Side-chain substitutions in a nanobody directed at a PadR family regulator

The starting design is a nanobody modelled against a PadR family transcriptional regulator from an unclassified Curtobacterium, lying across a target helix with CDR3 running alongside an N-terminal strand. All structures are computed rather than measured, and each change in binding reflects a model's prediction for that variant. Residues are numbered sequentially along each chain, not by an antibody scheme.

Target sequence: MDAIQRVTRPTASVLETMLGHRQPMWGLRLAKETSLAPATVYSLLARLERAGVVASSWEEETERPGPRRRLYELTQDGAIVAAAAVRAYAAKGTRAPRAAGLAGRTQ

Starting nanobody: QVQLVESGGGLVQTGGSLRLSCAASGRTSSIYVMGWFRQAPGKEREFVSSIFWDDGKTFYANSVKGRFTISRDNAKNTVYLQMNSLKAEDTAVYYCAAVAIIPVDDDYLDYTLYWGQGTQVTVSS

Here is the predicted structure of the unmutated complex.
């Protein structure tokens, strides 16, 4: 059951960004904030969703024109993994994760 | 492999206190963070609290801040959750969790998330 999962530095950057934002985010916003290609971000998010670290939902009906966006957020289970991975990468190098708020995930 | 065993659950009246324990055994040297989650009937499991093993920094869900305190005993590889001012909303099965991390190189790390079997906490009004 407890399968080993791998986290790359780009994946840790996405997780750090999600920890810094307390609201679900769409993939293009994550790509912009991490400076990663959108295809890379969507691939990472799909992998994280299969692992149960991230969940997606559709944007509620909005007054904004255009199609509803797919929103991504850390799951409750995933938040502890994200915090651990981000902190572990910060300990490995001089380039610290930008989102210093490891104050835990709000409900 | 890491094994987690929770204890200390039970029945308590509103306003009361309870202390949960979670003992880790096995390959505990790779544990990076331990914490508590809870799941009430019909709800998804939610984060309660965590403590990082290296510096002891703690984190809490907003719903429990000021009432719950997480702590650790390094010699016993054990974490505790002191729950005070308990409310009916705190009724749930409480699960211990641990994240073990193995750095592979500068660009990769591997993790495993371990769960205990849970301990029931029931807060009666």
């Amino acid at each position: 059951m407890d399968a080993i999962q791998r986290v790359t530095r780009p994946t840790a950057s996405v997780l750090e960004t999600m920890l810094g934002h307390r609201q679900p985010m769409w993939g293009l916003r994550l790509a912009k904030e991490t400076s990663l290609a959108p295809a890379t971000v969507y691939s990472l998010l799909a992998r994280l969703e299969r692992a149960g670290v991230v969940a997606s939902s559709w944007e509620e009906e909005t007054e904004r024109p255009g199609p509803r966006r797919r929103l991504y957020e850390l799951t409750q289970d995933g938040a502890i993994v994200a915090a651990a991975a981000v902190r572990a990468y910060a300990a490995k190098g001089t380039r610290a994760p930008r989102a210093a708020g490891l104050a835990g995930r709000t409900q | 492999q890491v094994q987690l065993v929770e204890s200390g659950g039970g029945l308590v009246q509103t306003g009361g206190s309870l202390r949960l324990s979670c003992a880790a055994s096995g390959r505990t040297s790779s544990i990076y963070v331990m914490g508590w989650f809870r799941q009430a009937p019909g709800k998804e499991r939610e984060f309660v609290s965590s403590i990082f093993w290296d510096d002891g920094k703690t984190f809490y869900a907003n719903s429990v801040k000021g009432r719950f305190t997480i702590s650790r005993d390094n010699a016993k590889n054990t974490v505790y959750l002191q729950m005070n001012s308990l409310k009916a909303e705190d009724t749930a099965v409480y699960y211990c969790a641990a994240v073990a991390i193995i750095p592979v190189d500068d660009d990769y790390l591997d993790y495993t998330l371990y769960w205990g079997q849970g301990t029931q906490v029931t807060v009666s009004s």

Binder residues Leu109 and Tyr111 pair through their backbones with the target's Val7 and Gln5. Side chains from the framework and CDRs cover the target helix from Gln76 to Lys92, and the binder's Asp54 and Asp55 form salt bridges with its Arg87. Each step modifies the baseline, the best design so far, which is initially this one.

The first step changes Leu109 to Val and Leu113 to Val. The former leucine rests against target Val7 and Tyr89, the latter against Val81. If both substitutions are applied, predicted binding falls sharply. The model cannot place the variant reliably; shorter side chains may leave gaps, but this step cannot apportion the loss.

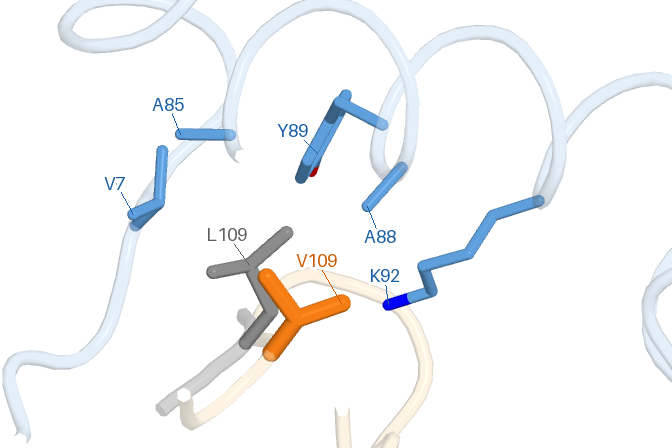
Leu109 to Val near target Val7 and Tyr89, with the old side chain gray, the new one orange and target residues blue. Here and below, any dashes link polar atoms that lie close in one sampled model; the text goes by what most predictions agree on, which may be fewer bonds.

The next step changes Thr112 to Tyr, where the threonine touches target Asp2. Once this variant is adopted, the binder is expected to bind far more loosely. No dependable pose emerges, perhaps because a ring crowds the target's N-terminus.

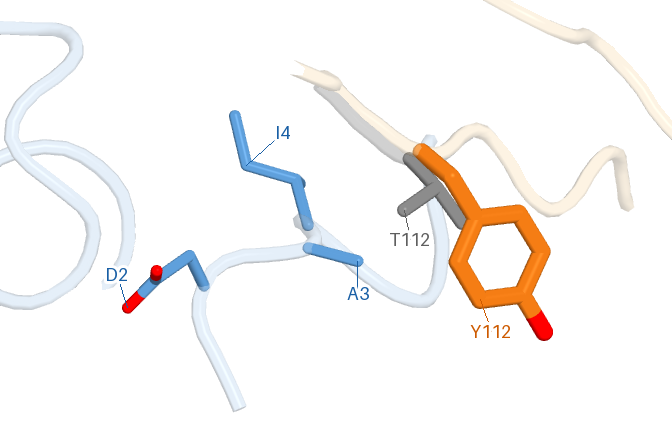
Thr112 to Tyr beside target Asp2, Ala3 and Ile4.

Asp106 to Asn is then combined with Asp110 to Glu. Asp106 has a backbone hydrogen bond to target Arg9, while Asp110 touches Ile4 and forms a salt bridge with Arg6. Judged against the baseline, the pair confers diminished predicted binding. The Arg9 and Ile4 contacts survive, but the salt bridge disappears, as does a backbone hydrogen bond from binder Leu109 to target Tyr89. Glutamate may be too long here, although neither substitution is tested alone.

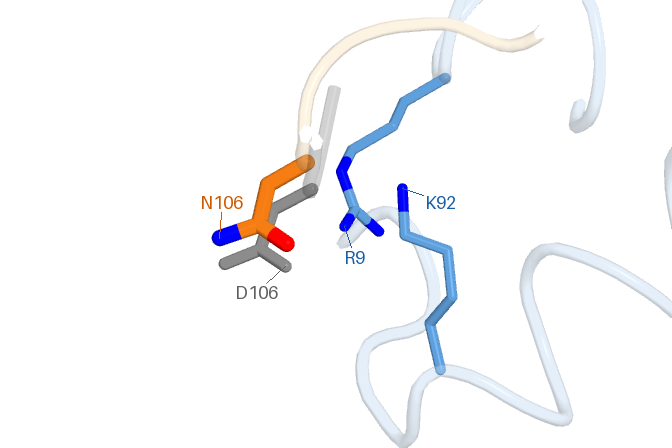
Asp106 to Asn near target Arg9 and Lys92.

Phe52 to His comes with Ile101 to Val. The phenylalanine lies on target Ala83, Ala84 and Arg87, and the isoleucine on Ala84 and Ala88. If these are applied, modelled binding drops steeply. The resulting placement is uncertain. Both reduce nonpolar cover of the helix, so either could be responsible.

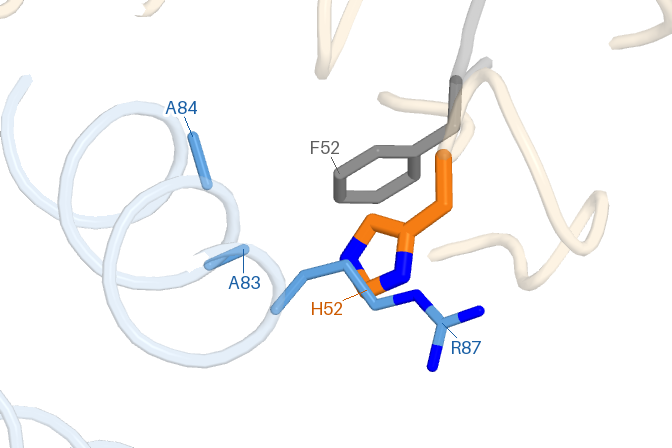
Phe52 to His near target Ala83, Ala84 and Arg87.

Another step changes Tyr108 to Phe and Leu109 to Tyr. Tyr108 touches target Arg6 and Thr8 and has backbone hydrogen bonds to Tyr89 and Lys92; Leu109 sits against Val7 and Tyr89. With this variant, the binder is predicted to hold the target much less tightly. Without a trustworthy complex, the missing hydroxyl at 108 and the added bulk at 109 remain equally possible causes.

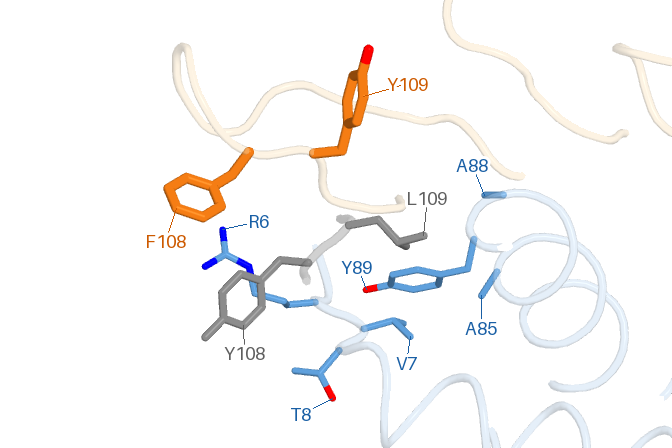
Tyr108 to Phe and Leu109 to Tyr, laid onto the earlier pose near target Arg6, Val7, Thr8 and Tyr89.

Tyr111 to Arg replaces a ring that contacts target Gln5, Val7 and Val81. Judged against the baseline, it greatly diminishes predicted binding. The model settles on no clear arrangement, plausibly because a charge is costly to bury between valines.

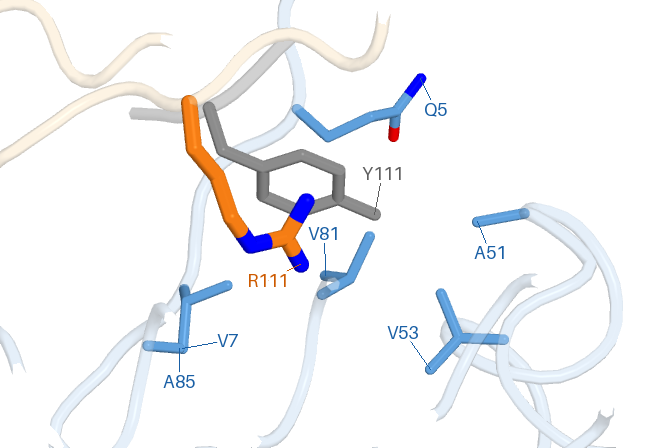
Tyr111 to Arg, laid onto the earlier pose near target Gln5, Val7 and Val81.

Asp105 to Phe alters a residue linked to target Lys92 by a backbone hydrogen bond. If it is applied, computed binding goes down markedly. No reliable pose is found, and a backbone contact alone does not explain such sensitivity to the side chain.

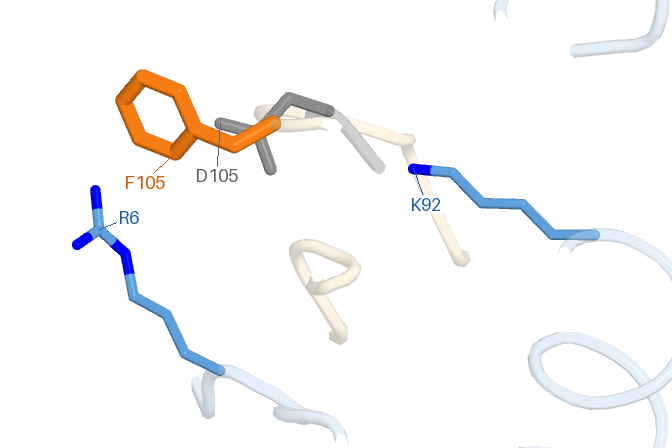
Asp105 to Phe near target Arg6 and Lys92.

Asp105 to Gly instead removes the side chain at this contact with Lys92. Once it is adopted, the binder is expected to bind much more weakly. The pose is again unresolved. Since large and small replacements fare alike, the aspartate may help shape the loop or complement nearby positive charge.

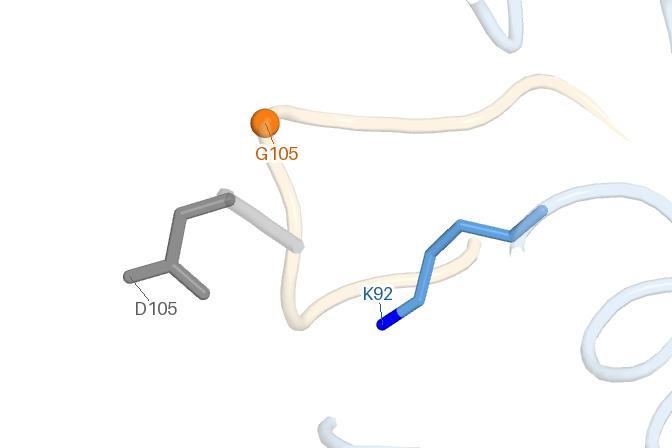
Asp105 to Gly beside target Lys92.

Phe52 to Glu exchanges the ring over target Ala83, Ala84 and Arg87 for an acid. Relative to the baseline, it confers far poorer predicted binding. No credible complex results, suggesting that a possible charge pair with Arg87 cannot replace a broad aromatic surface.

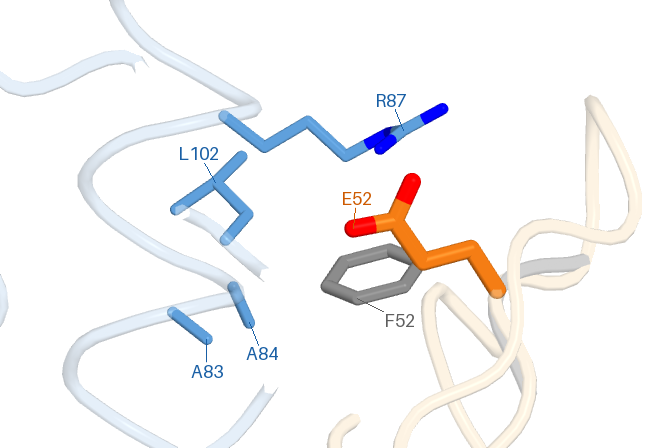
Phe52 to Glu, laid onto the earlier pose near target Ala83, Ala84 and Arg87.

Tyr111 to Asn puts a small amide in place of the ring touching target Gln5, Val7 and Val81. If it is applied, predicted binding falls heavily. The binder's position becomes uncertain; like arginine, asparagine is probably too polar for these surroundings.

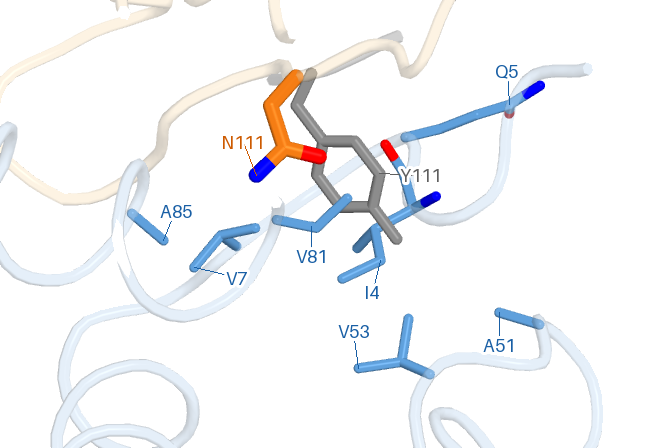
Tyr111 to Asn near target Gln5, Val7 and Val81.

Asp110 to Ser replaces the acid that touches target Ile4 and pairs with Arg6. Once this variant is adopted, the binder is modelled as binding far more loosely. It has no dependable pose. Serine cannot form the salt bridge, which the weaker variant containing Glu110 also lacks, so that interaction probably matters.

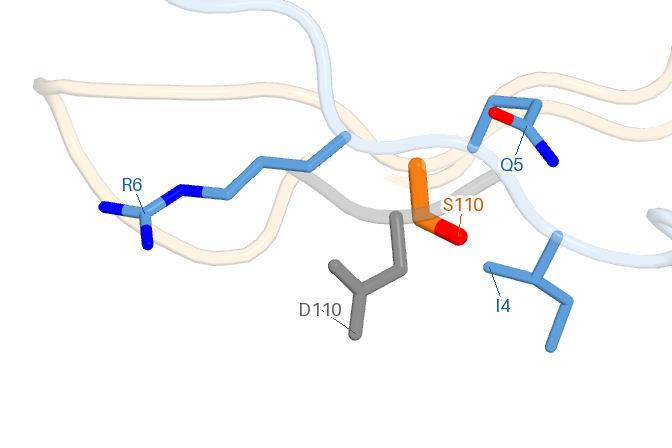
Asp110 to Ser beside target Ile4, Gln5 and Arg6.

Tyr111 to Ile brings a branched hydrocarbon to the site bordered by target Gln5, Val7 and Val81. Judged against the baseline, it confers improved predicted binding, and it is carried forward. Ile111 contacts Val7 and Ala85, and its backbone now pairs with Ile4. Binder Asp110 gains a hydrogen bond to the Arg6 backbone and Thr112 reaches Ala3, while binder residues 105 to 107 lose backbone bonds to Lys92 and Arg9. A compact nonpolar group seems to fit between strand and helix better than tyrosine, without the polarity of arginine or asparagine.

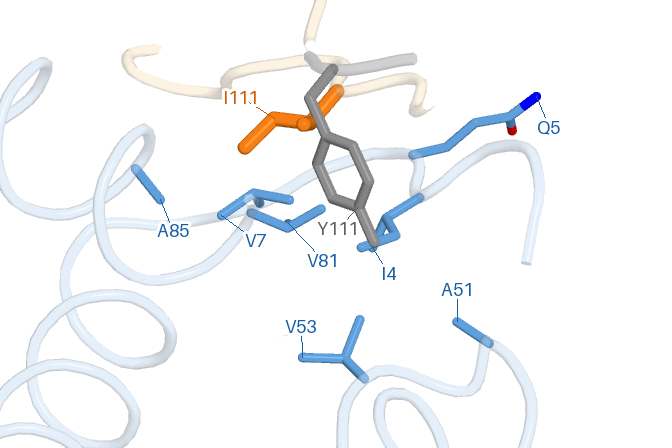
Tyr111 to Ile among target Ile4, Val7, Val81 and Ala85.

Val33 to Ala is next paired with Lys57 to Glu. The valine touches target Ile80, and the lysine only grazes Arg87. If both are applied, predicted binding goes up, and this variant becomes the baseline. Glu57 forms a salt bridge with Arg87, while Ala33 and binder Phe37 meet target Leu102. Binder Tyr32 gains a hydrogen bond to the Ala88 backbone, and Arg45 replaces Phe47 in bonding to Gln76. Turning repulsion into attraction may help, as may making room for Leu102, but their contributions cannot be separated.

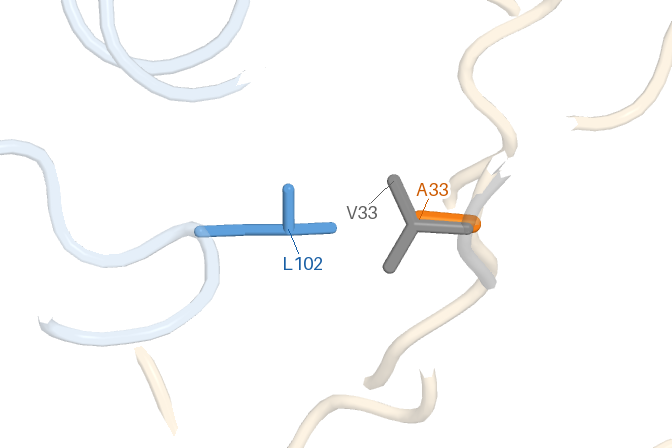
Val33 to Ala near target Leu102, with the old binder laid onto the new pose.

Leu113 to Val is now made alone, the leucine in this baseline resting on target Asp77 and Ile80. With it, the binder is expected to bind about as before, so the baseline stands. Val113 retains only the Ile80 contact. Binder Arg45 loses its salt bridge with Asp77, and Val99 moves from Leu102 to Ile80, so gains and losses may roughly cancel.

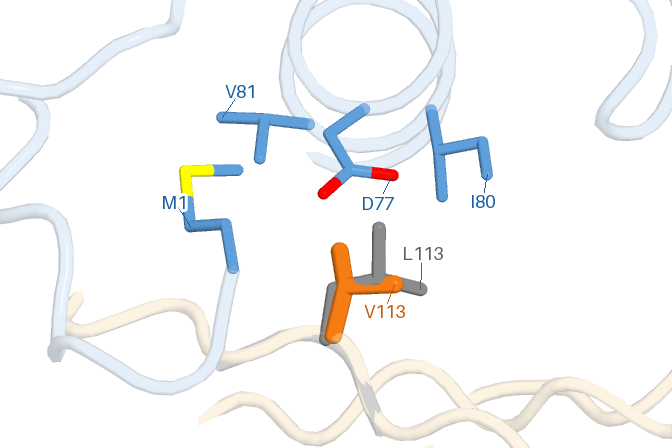
Leu113 to Val near target Asp77, Ile80 and Val81.

Val99 to Thr alters a side chain touching target Leu102. Judged against the baseline, it diminishes predicted binding. Thr99 contacts Ala84 instead, and binder Phe59 loses touch with Gly101. The two residues are similar in shape, so the likely cost is a hydroxyl in a nonpolar setting.

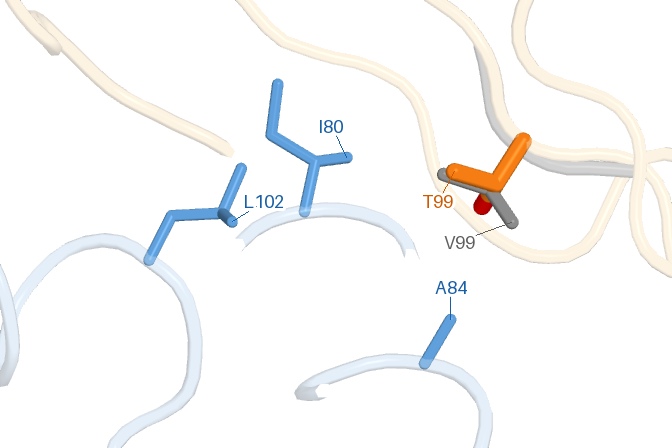
Val99 to Thr among target Ile80, Ala84 and Leu102.

Leu109 to Val, also made alone, shortens the residue that lies against target Tyr89 and pairs with the Val7 backbone. If it is applied, modelled binding goes down. The backbone pairing persists, but the Tyr89 contact is lost, and binder Tyr32 parts from Ala88. Leucine's reach appears to matter, which may partly account for the first step.

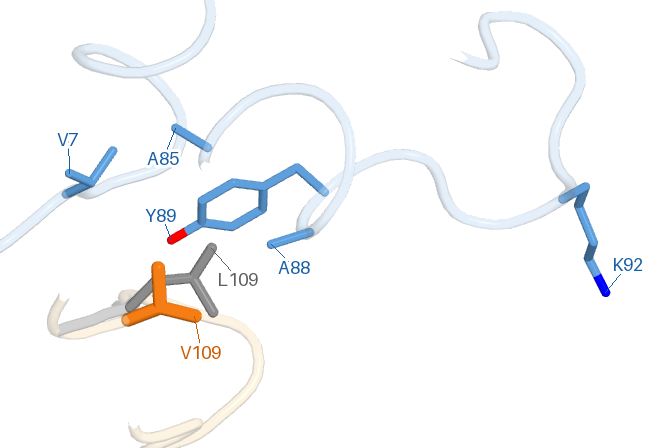
Leu109 to Val near target Val7, Ala88 and Tyr89.

Phe52 to Tyr adds a hydroxyl to a ring now touching target Arg87 and Gly101. Once it is adopted, the binder is predicted to bind more tightly, and the substitution is kept. Tyr52 stays against Arg87, while the Gly101 contact and that between binder Val99 and target Leu102 lapse. Tyrosine preserves the six-membered ring absent from the histidine and glutamate variants, but the contacts do not explain its advantage over phenylalanine.

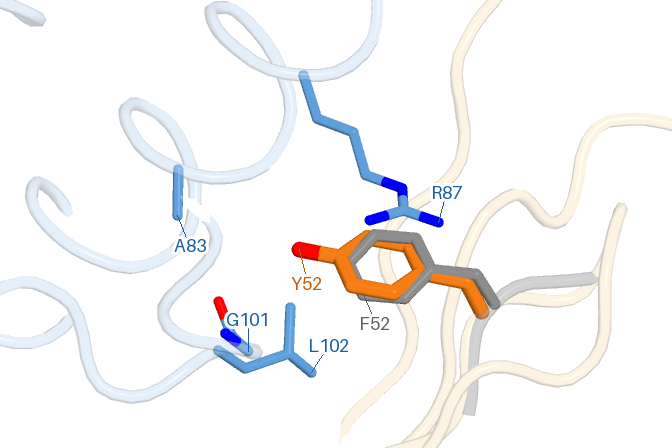
Phe52 to Tyr near target Arg87, Gly101 and Leu102.

Leu113 to Tyr enlarges the side chain lying on target Asp77 and Ile80. Against the baseline, it confers greatly diminished predicted binding. The model offers no reliable placement. As valine is tolerated alone, the ring is probably too bulky.

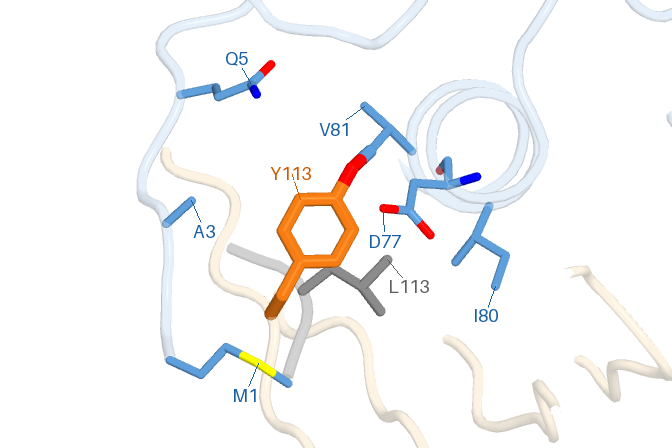
Leu113 to Tyr near target Asp77, Ile80 and Val81.

The best design overall therefore carries Val33 to Ala, Phe52 to Tyr, Lys57 to Glu and Tyr111 to Ile. Its interface is modelled with confidence, and its predicted binding is far better than that of the start.

Final nanobody: QVQLVESGGGLVQTGGSLRLSCAASGRTSSIYAMGWFRQAPGKEREFVSSIYWDDGETFYANSVKGRFTISRDNAKNTVYLQMNSLKAEDTAVYYCAAVAIIPVDDDYLDITLYWGQGTQVTVSS

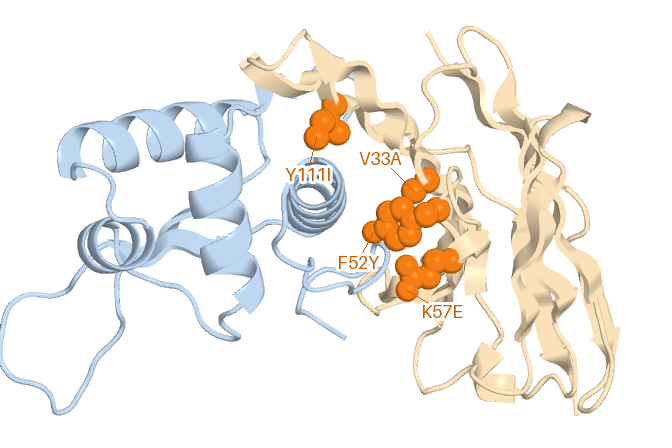
The whole final complex, with the target pale blue, the binder pale orange and side chains that differ from the start as orange spheres.

For this target, the predictions favor a CDR3 whose backbone pairs with target Gln5 and Val7. Along that stretch of the binder, they prefer leucine at 109 to reach Tyr89, aspartate at 110 for Arg6, and a compact hydrophobic residue at 111 between Val7, Val81 and Ala85. Over the helix, they favor nonpolar side chains at binder positions 99 and 113, and tyrosine at 52 against target Arg87, with acids at 55 and 57 alongside. Binder Phe37, Phe47 and Ser50 receive target Leu102, although those positions are never varied, and the benefit of Ala33 and Glu57 is seen only jointly. The predictions argue against polar replacements at 99 or 111, tyrosine at 112 or 113, an acid at 52, shortening Leu109 and, at least in the starting design, replacing Asp105 or Asp110.